Designing a nanobody against a Duganella zinc ribbon protein

The target, a zinc ribbon domain-containing protein from Duganella guangzhouensis, or possibly one domain of it: MRKCPSCAEVVKAEAVVCRFCQRELPAIEAPVKTQAQYEEEMLILMDKYSIFFDGFNYFYKKEKFPTFAAALEQAKAA

The starting nanobody: DVQLQASGGGSVQAGGSLRLSCVASQNISSIFQMGWYRQVPGSQRERVALIRRDETNYAGSVEGRFTISRDNAKNSIYLQMNNLKPEDSAVYYCRAFTRRDYWGQGTQVTVSS

The predicted pose of the binder on its target:
Amino acid sequence: MRKCPSCAEVVKAEAVVCRFCQRELPAIEAPVKTQAQYEEEMLILMDKYSIFFDGFNYFYKKEKFPTFAAALEQAKAA
Amino acid sequence: DVQLQASGGGSVQAGGSLRLSCVASQNISSIFQMGWYRQVPGSQRERVALIRRDETNYAGSVEGRFTISRDNAKNSIYLQMNNLKPEDSAVYYCRAFTRRDYWGQGTQVTVSS
């Protein structure tokens, strides 16, 4: 597993295209993190940036987002 | 496993108030996020209110009327529902987001006009 450098969504380490943003992925350059490590990092970021999850969508303040990456981008810009 | 017990539902006339309680079987300070959801027959469960530490998130339809809170000493979260409307009638469920997802049994809220 690795993060897409464009949208921060988690993809398979050997993927050549991100299935979330449709951009081409660079060659694997770093060790692959475990699923547990990615989940822990996501929870830390959700806590840091006040992002809520309702089981289907992510929320920053009153705004609804279909992906974590979209919610995170909005929260960082504020 | 986290066990959740919701209570406090009942019947009330429009404009009235109710307070729901949800007691967890383990220390809620270790639970990442908790919340209240509601469901009417034939529809999906919908988010009502979410809480994480001292931060909250509300559905627009209840903002200003409902307040979610927590009491770590009692391992409980609460939903104070004021100015109730007939459209608030539903089964209310509490939920705990941990590494796994846990739901309480529902408590019925009925608001008559």

The site lay beyond the target's cysteine-rich N-terminal region. It ran from a helical stretch (A36 to D47) through loop residues S50 to F56 and on to strand residue F59, followed by K61 and K62. All structures and binding effects here were computed, and however believable, none was measured.

Numbering is sequential along each chain, without antibody insertion codes. Swapped residues always belong to the nanobody, and the residues they touch belong to the target. Each step was compared with the reference, the best design so far. At first this was the starting nanobody, which could not be placed reliably on the target.

Step 1. F32L in CDR1 and I51L in CDR2 put leucine at two hydrophobic positions, neither with known contacts. The predicted effect was negative. The variant had no dependable pose either, so there were no contacts to explain the decline.

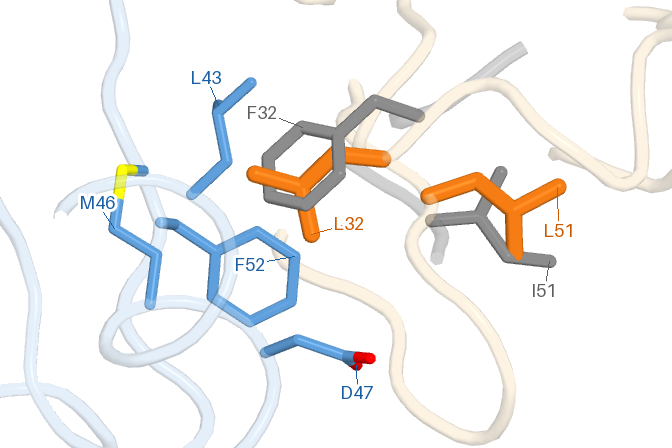
F32L and I51L beside target L43, M46, D47 and F52, with old side chains in gray, new ones in orange and target residues in blue. Dashes in these pictures mark polar contacts in a single prediction; only those that persist from model to model count as bonds in the text.

Step 2. F32M and I51L were combined with N57M, which replaced a polar CDR2 side chain with a flexible hydrophobic one. Again, the old residues had no assignable partners. The set was predicted to be damaging, and the nanobody's position remained uncertain.

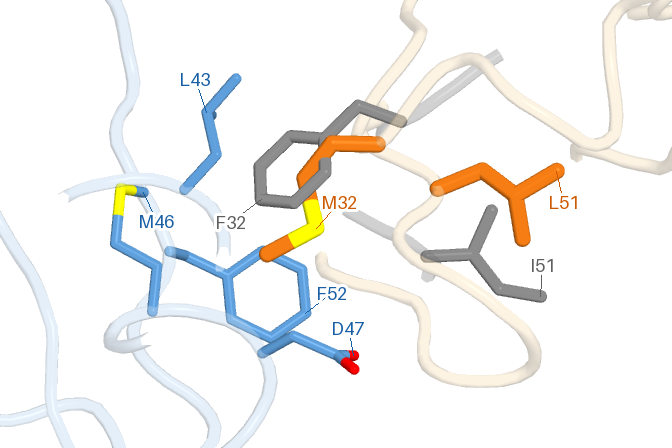
F32M and I51L with target L43, M46, D47 and F52.

Step 3. F32Y added a hydroxyl to the ring, while Q33L removed the amide next door in CDR1. Contacts for both old residues were unknown. This pair also had a negative predicted effect, with no trustworthy interface to suggest why. The starting nanobody remained the reference.

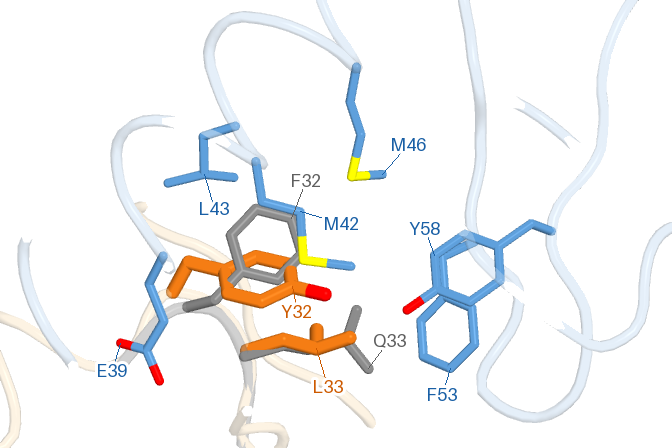
F32Y and Q33L near target L43, M46 and F53, with the old binder laid onto the new pose.

Step 4. F32N made a CDR1 position small and polar, and N57L made a CDR2 position hydrophobic, still with no defined contacts to go on. The pair was predicted to be strongly advantageous and became the reference. A credible pose emerged, in which N32 hydrogen-bonded to target D47 and L57 lay against F52, F59 and K62. An amide can donate a hydrogen bond to a carboxylate, as phenylalanine cannot, and leucine suits aromatic neighbors. Either swap, or both, could have accounted for the gain.

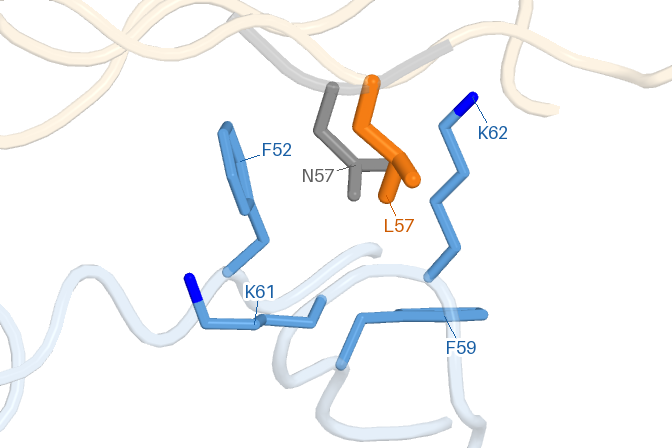
N57L with target F52, F59, K61 and K62.

Step 5. Three swaps came together: Q33V, I51N and L57V. Q33 had rested on target F52 and hydrogen-bonded to the backbone of F53, the nanobody's I51 had grazed F52, and L57 had covered F52, F59 and K62. The predicted effect was strongly negative, and the pose was no longer reliable. Valine cannot supply glutamine's hydrogen bond, and all three swaps altered the surroundings of F52, so the harm may have been shared.

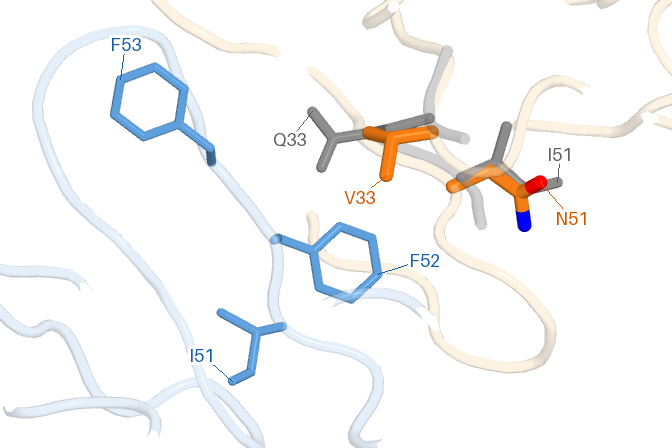
Q33V and I51N laid onto the earlier pose, with target I51, F52 and F53.

Step 6. R52L and L57N both changed CDR2. R52 had formed a salt bridge with target D47, hydrogen-bonded to the backbone of target I51, and lain along M46, S50 and F52. L57 had its contacts with F52, F59 and K62. The combination was predicted to be severely damaging, leaving no convincing placement. Loss of the arginine was a likely cause, since leucine offers neither its charge nor its hydrogen-bond donors.

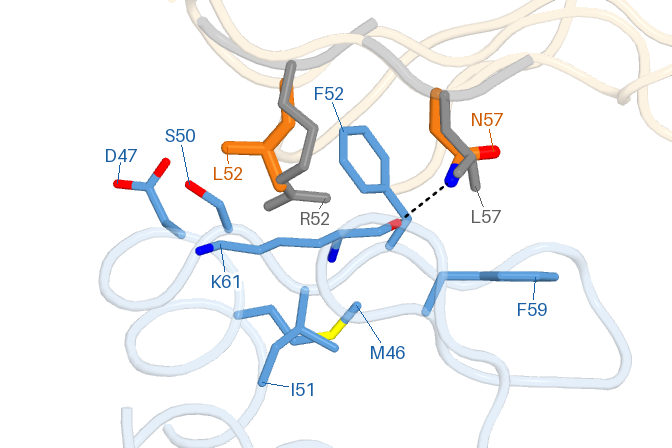
R52L and L57N with target M46, D47, I51, F52 and F59.

Step 7. R52F and R99W replaced two arginines with aromatics. R52 had paired with target D47, and R99, in CDR3, with E40. A large negative effect was predicted, and the binding mode became uncertain. Both salt bridges to the acidic helix were removed at once, and aromatic bulk apparently did not compensate.

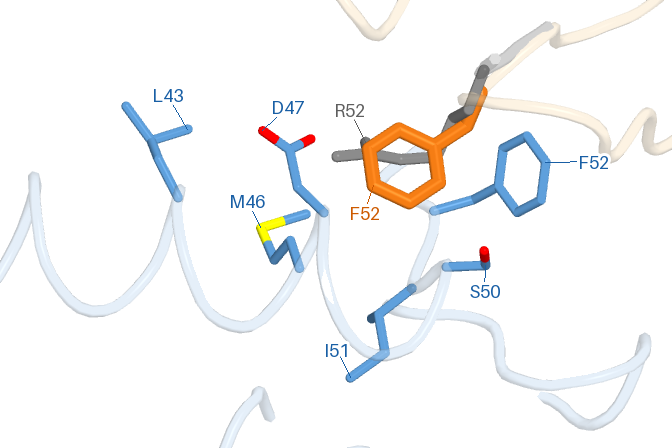
R52F laid onto the earlier pose, with target M46, D47, S50, I51 and F52.

Step 8. N32Q lengthened the side chain bonded to target D47, L57Y enlarged the one against F52, F59 and K62, and F97G removed a CDR3 ring that had touched L43, M46 and F53. Together they were predicted to be highly damaging, and no firm pose remained. Glycine would have left that hydrophobic patch uncovered and loosened the loop, though the other two swaps may also have fitted poorly.

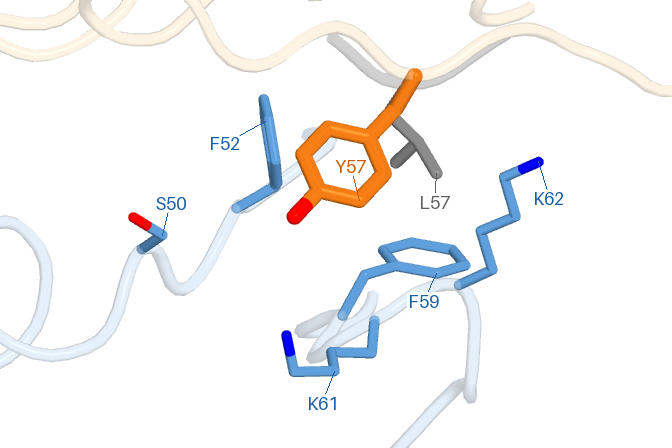
L57Y laid onto the earlier pose, with target F52, F59, K61 and K62.

Step 9. L57Y was next combined with T56I and F97L. T56 had only brushed target F52, while L57 and F97 made the contacts just described. Here too the predicted effect was strongly negative, with no dependable pose. Tyrosine at 57 was common to this step and the previous one, which suggested crowding, but both steps had also changed F97.

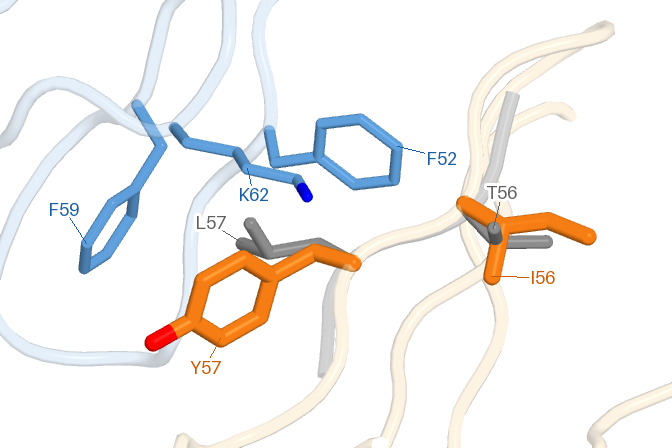
L57Y and T56I laid onto the earlier pose, with target F52, F59 and K62.

Step 10. E55D shortened an acidic side chain lying on target F52, and L57N restored the original asparagine beside F52, F59 and K62. R95Q replaced a CDR3 arginine that had hydrogen-bonded to the backbone of D54. The trio was predicted to be advantageous and was carried forward as the reference.

D55 kept its contact with F52 and now also touched and hydrogen-bonded to S50. N57 still met F52 and F59, and it gained a hydrogen bond to the backbone of K61. Q95 had no persistent partner. Elsewhere, the nanobody's R47 reached target F59, while its Y37 lost a hydrogen bond to the D54 backbone and its L50 lost contact with D54. The short polar side chains in CDR2 may have matched the target's loops better, although no swap was isolated. Since leucine at 57 proved dispensable here, suspicion for step 6 fell more heavily on R52L.

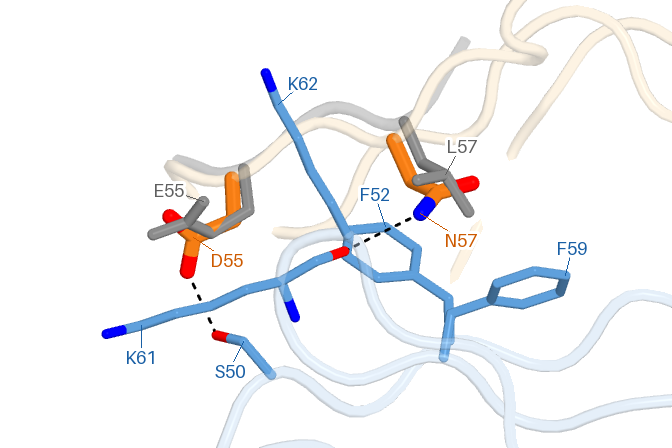
L57N and E55D with target S50, F52, F59 and K61.

Step 11. R52I was paired with T98S in CDR3. R52 now lay along target M46, S50, I51 and F52, retaining its salt bridge and backbone hydrogen bond, whereas T98 made only glancing contact with L43. The swaps were predicted to be very damaging, and the nanobody could no longer be placed with confidence. T98S was a small change at the margin, so the short, uncharged isoleucine was the likelier cause.

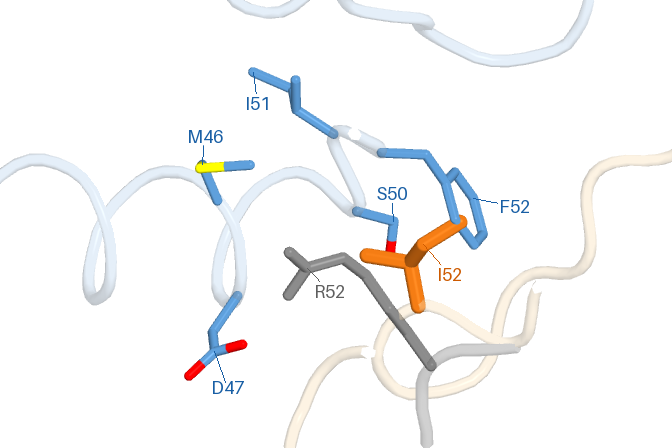
R52I laid onto the earlier pose, with target M46, D47, S50, I51 and F52.

Step 12. R52Y replaced the arginine paired with target D47, and N57I replaced the asparagine that touched F52 and F59 and bonded to the K61 backbone. The predicted effect was large and negative, and the pose became unreliable. Tyrosine can donate a hydrogen bond but cannot form a salt bridge, and isoleucine's side chain does neither, so two polar anchors were probably lost.

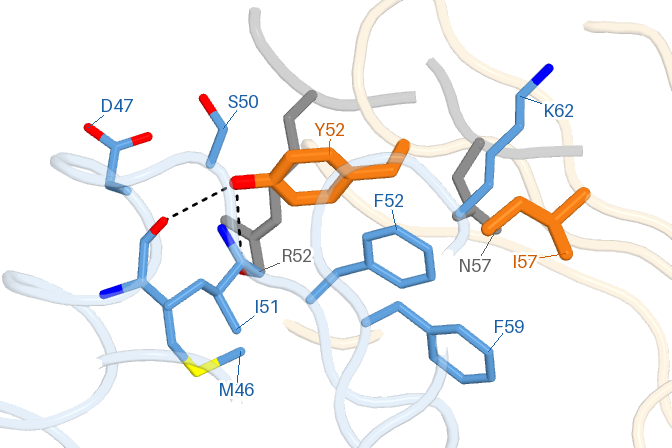
R52Y and N57I with target M46, D47, I51, F52 and F59.

Step 13. Q33Y and N57W put large rings in place of two amides. Both old residues had touched target F52, with Q33 bonding to the backbone of F53 and N57 to that of K61. This was predicted to be severely damaging, with no well-defined complex. Although the target is rich in aromatics here, the rings may have been too bulky to fit and preserve those backbone bonds.

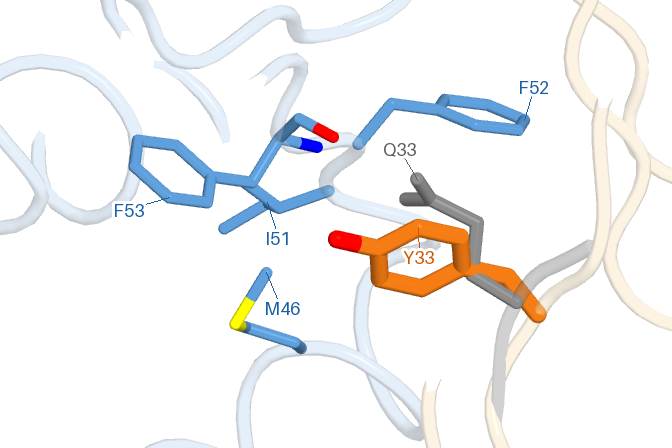
Q33Y laid onto the earlier pose, with target M46, I51, F52 and F53.

Step 14. R52Y was tried with D55E, changing the partner of target D47 and lengthening the aspartate that bonded to S50 and touched F52. A strongly negative effect was again predicted, without a reliable pose. Glutamate at 55 had been compatible with the pose from step 4, so the missing arginine was the more probable explanation.

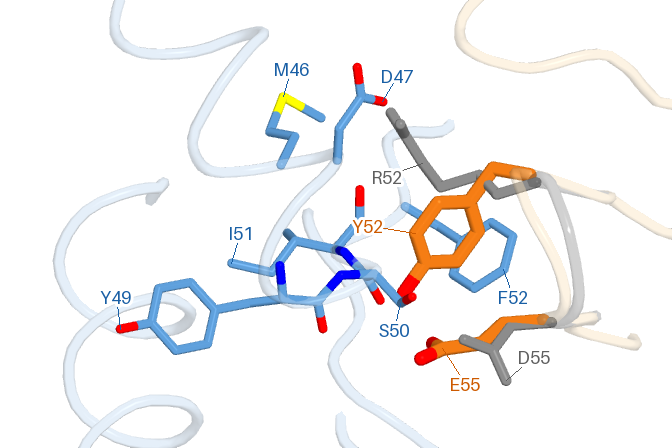
R52Y and D55E laid onto the earlier pose, with target D47, S50, I51 and F52.

Step 15. S30T added a methyl group to a CDR1 residue with no lasting target contact. F97M exchanged the ring against target L43, M46 and F53 for a flexible chain. The predicted effect was positive, and both swaps entered the reference. T30 also stayed clear of the target, and M97 retained only the contact with F53, so the contacts did not explain the gain. Methionine may have settled against that ring more easily, or threonine may have influenced the loop's shape.

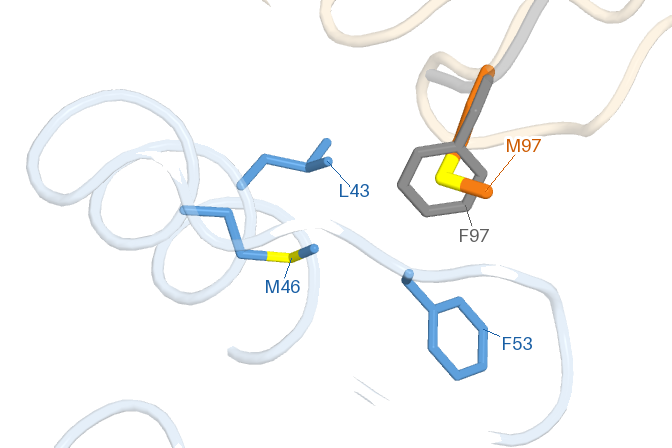
F97M with target L43, M46 and F53.

Step 16. Q33T shortened the residue that touched target F52 and bonded to the F53 backbone. R99Y replaced an arginine that, in this reference, lay against L43. The pair was predicted to be highly damaging, and no secure pose was found. Threonine was probably too short to reach the backbone, and tyrosine removed a positive charge near the acidic helix.

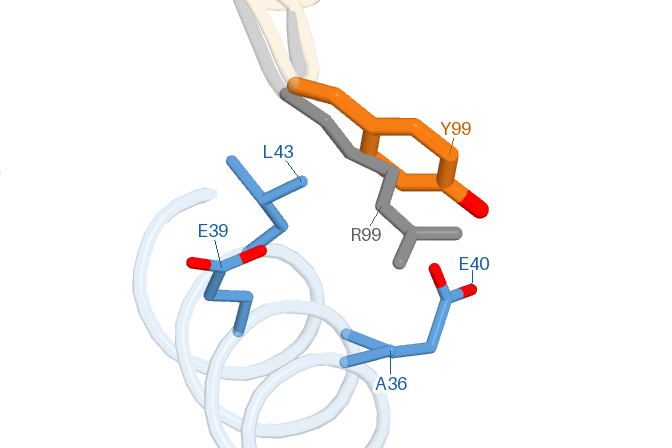
R99Y laid onto the earlier pose, with target A36, E39, E40 and L43.

Step 17. I51V trimmed a nanobody residue that just reached target F52. N57D put a charge on the one that touched F52 and bonded to the K61 backbone. These swaps were predicted to be damaging, so the reference stood, although the variant kept a pose. V51 and D57 both still met F52, but the bond to K61 disappeared. The nanobody's R47 also lost a salt bridge with target D54, and its R52 lost packing against target S50 and I51. Aspartate cannot donate a hydrogen bond as asparagine does, which may have let CDR2 shift.

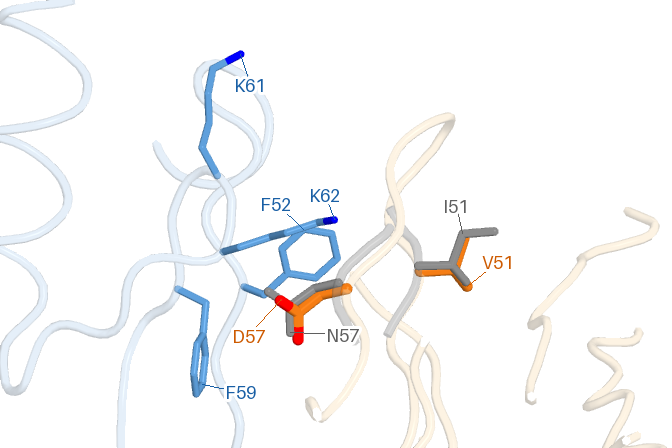
N57D and I51V with target F52, F59, K61 and K62.

The best design overall came from step 15 and carried S30T, F32N, E55D, R95Q and F97M, with position 57 back at asparagine. It was predicted to bind far better than the start, though confidence in its interface was only moderate.

Its sequence: DVQLQASGGGSVQAGGSLRLSCVASQNISTINQMGWYRQVPGSQRERVALIRRDDTNYAGSVEGRFTISRDNAKNSIYLQMNNLKPEDSAVYYCQAMTRRDYWGQGTQVTVSS

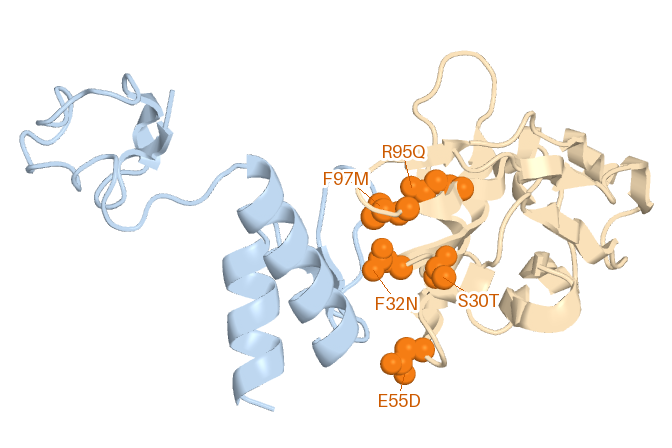
The final complex, with the target in pale blue, the nanobody in pale orange and side chains that differ from the start as orange spheres.

For this target, the predictions favored a binder that surrounded target F52 while satisfying the polar groups nearby. Nanobody Q33, L50, R52, D55 and N57 all touched that ring. Position 52 appeared to need arginine, long enough to lie along the target and charged to pair with D47, with a small amide at 32 bonding to the same aspartate. Glutamine at 33, aspartate at 55 and asparagine at 57 supplied hydrogen bonds to the target's F53 backbone, S50 and K61 backbone, respectively. Leucine at 57 also supported a pose.

In CDR3, the favored design had a flexible hydrophobic residue at 97 against target F53, and arginine at 99 against L43. The framework contributed too: nanobody Y37 and R47 met target D54, with R47 forming a salt bridge and also touching F59, while nanobody Q44 lay on F56 and E63 paired with target K62.

The predictions argued against replacing nanobody R52, Q33 or R99 with the hydrophobic, aromatic or shorter residues tried, and against large rings or a negative charge at 57. Because every step combined swaps, these preferences remained inferences about individual positions.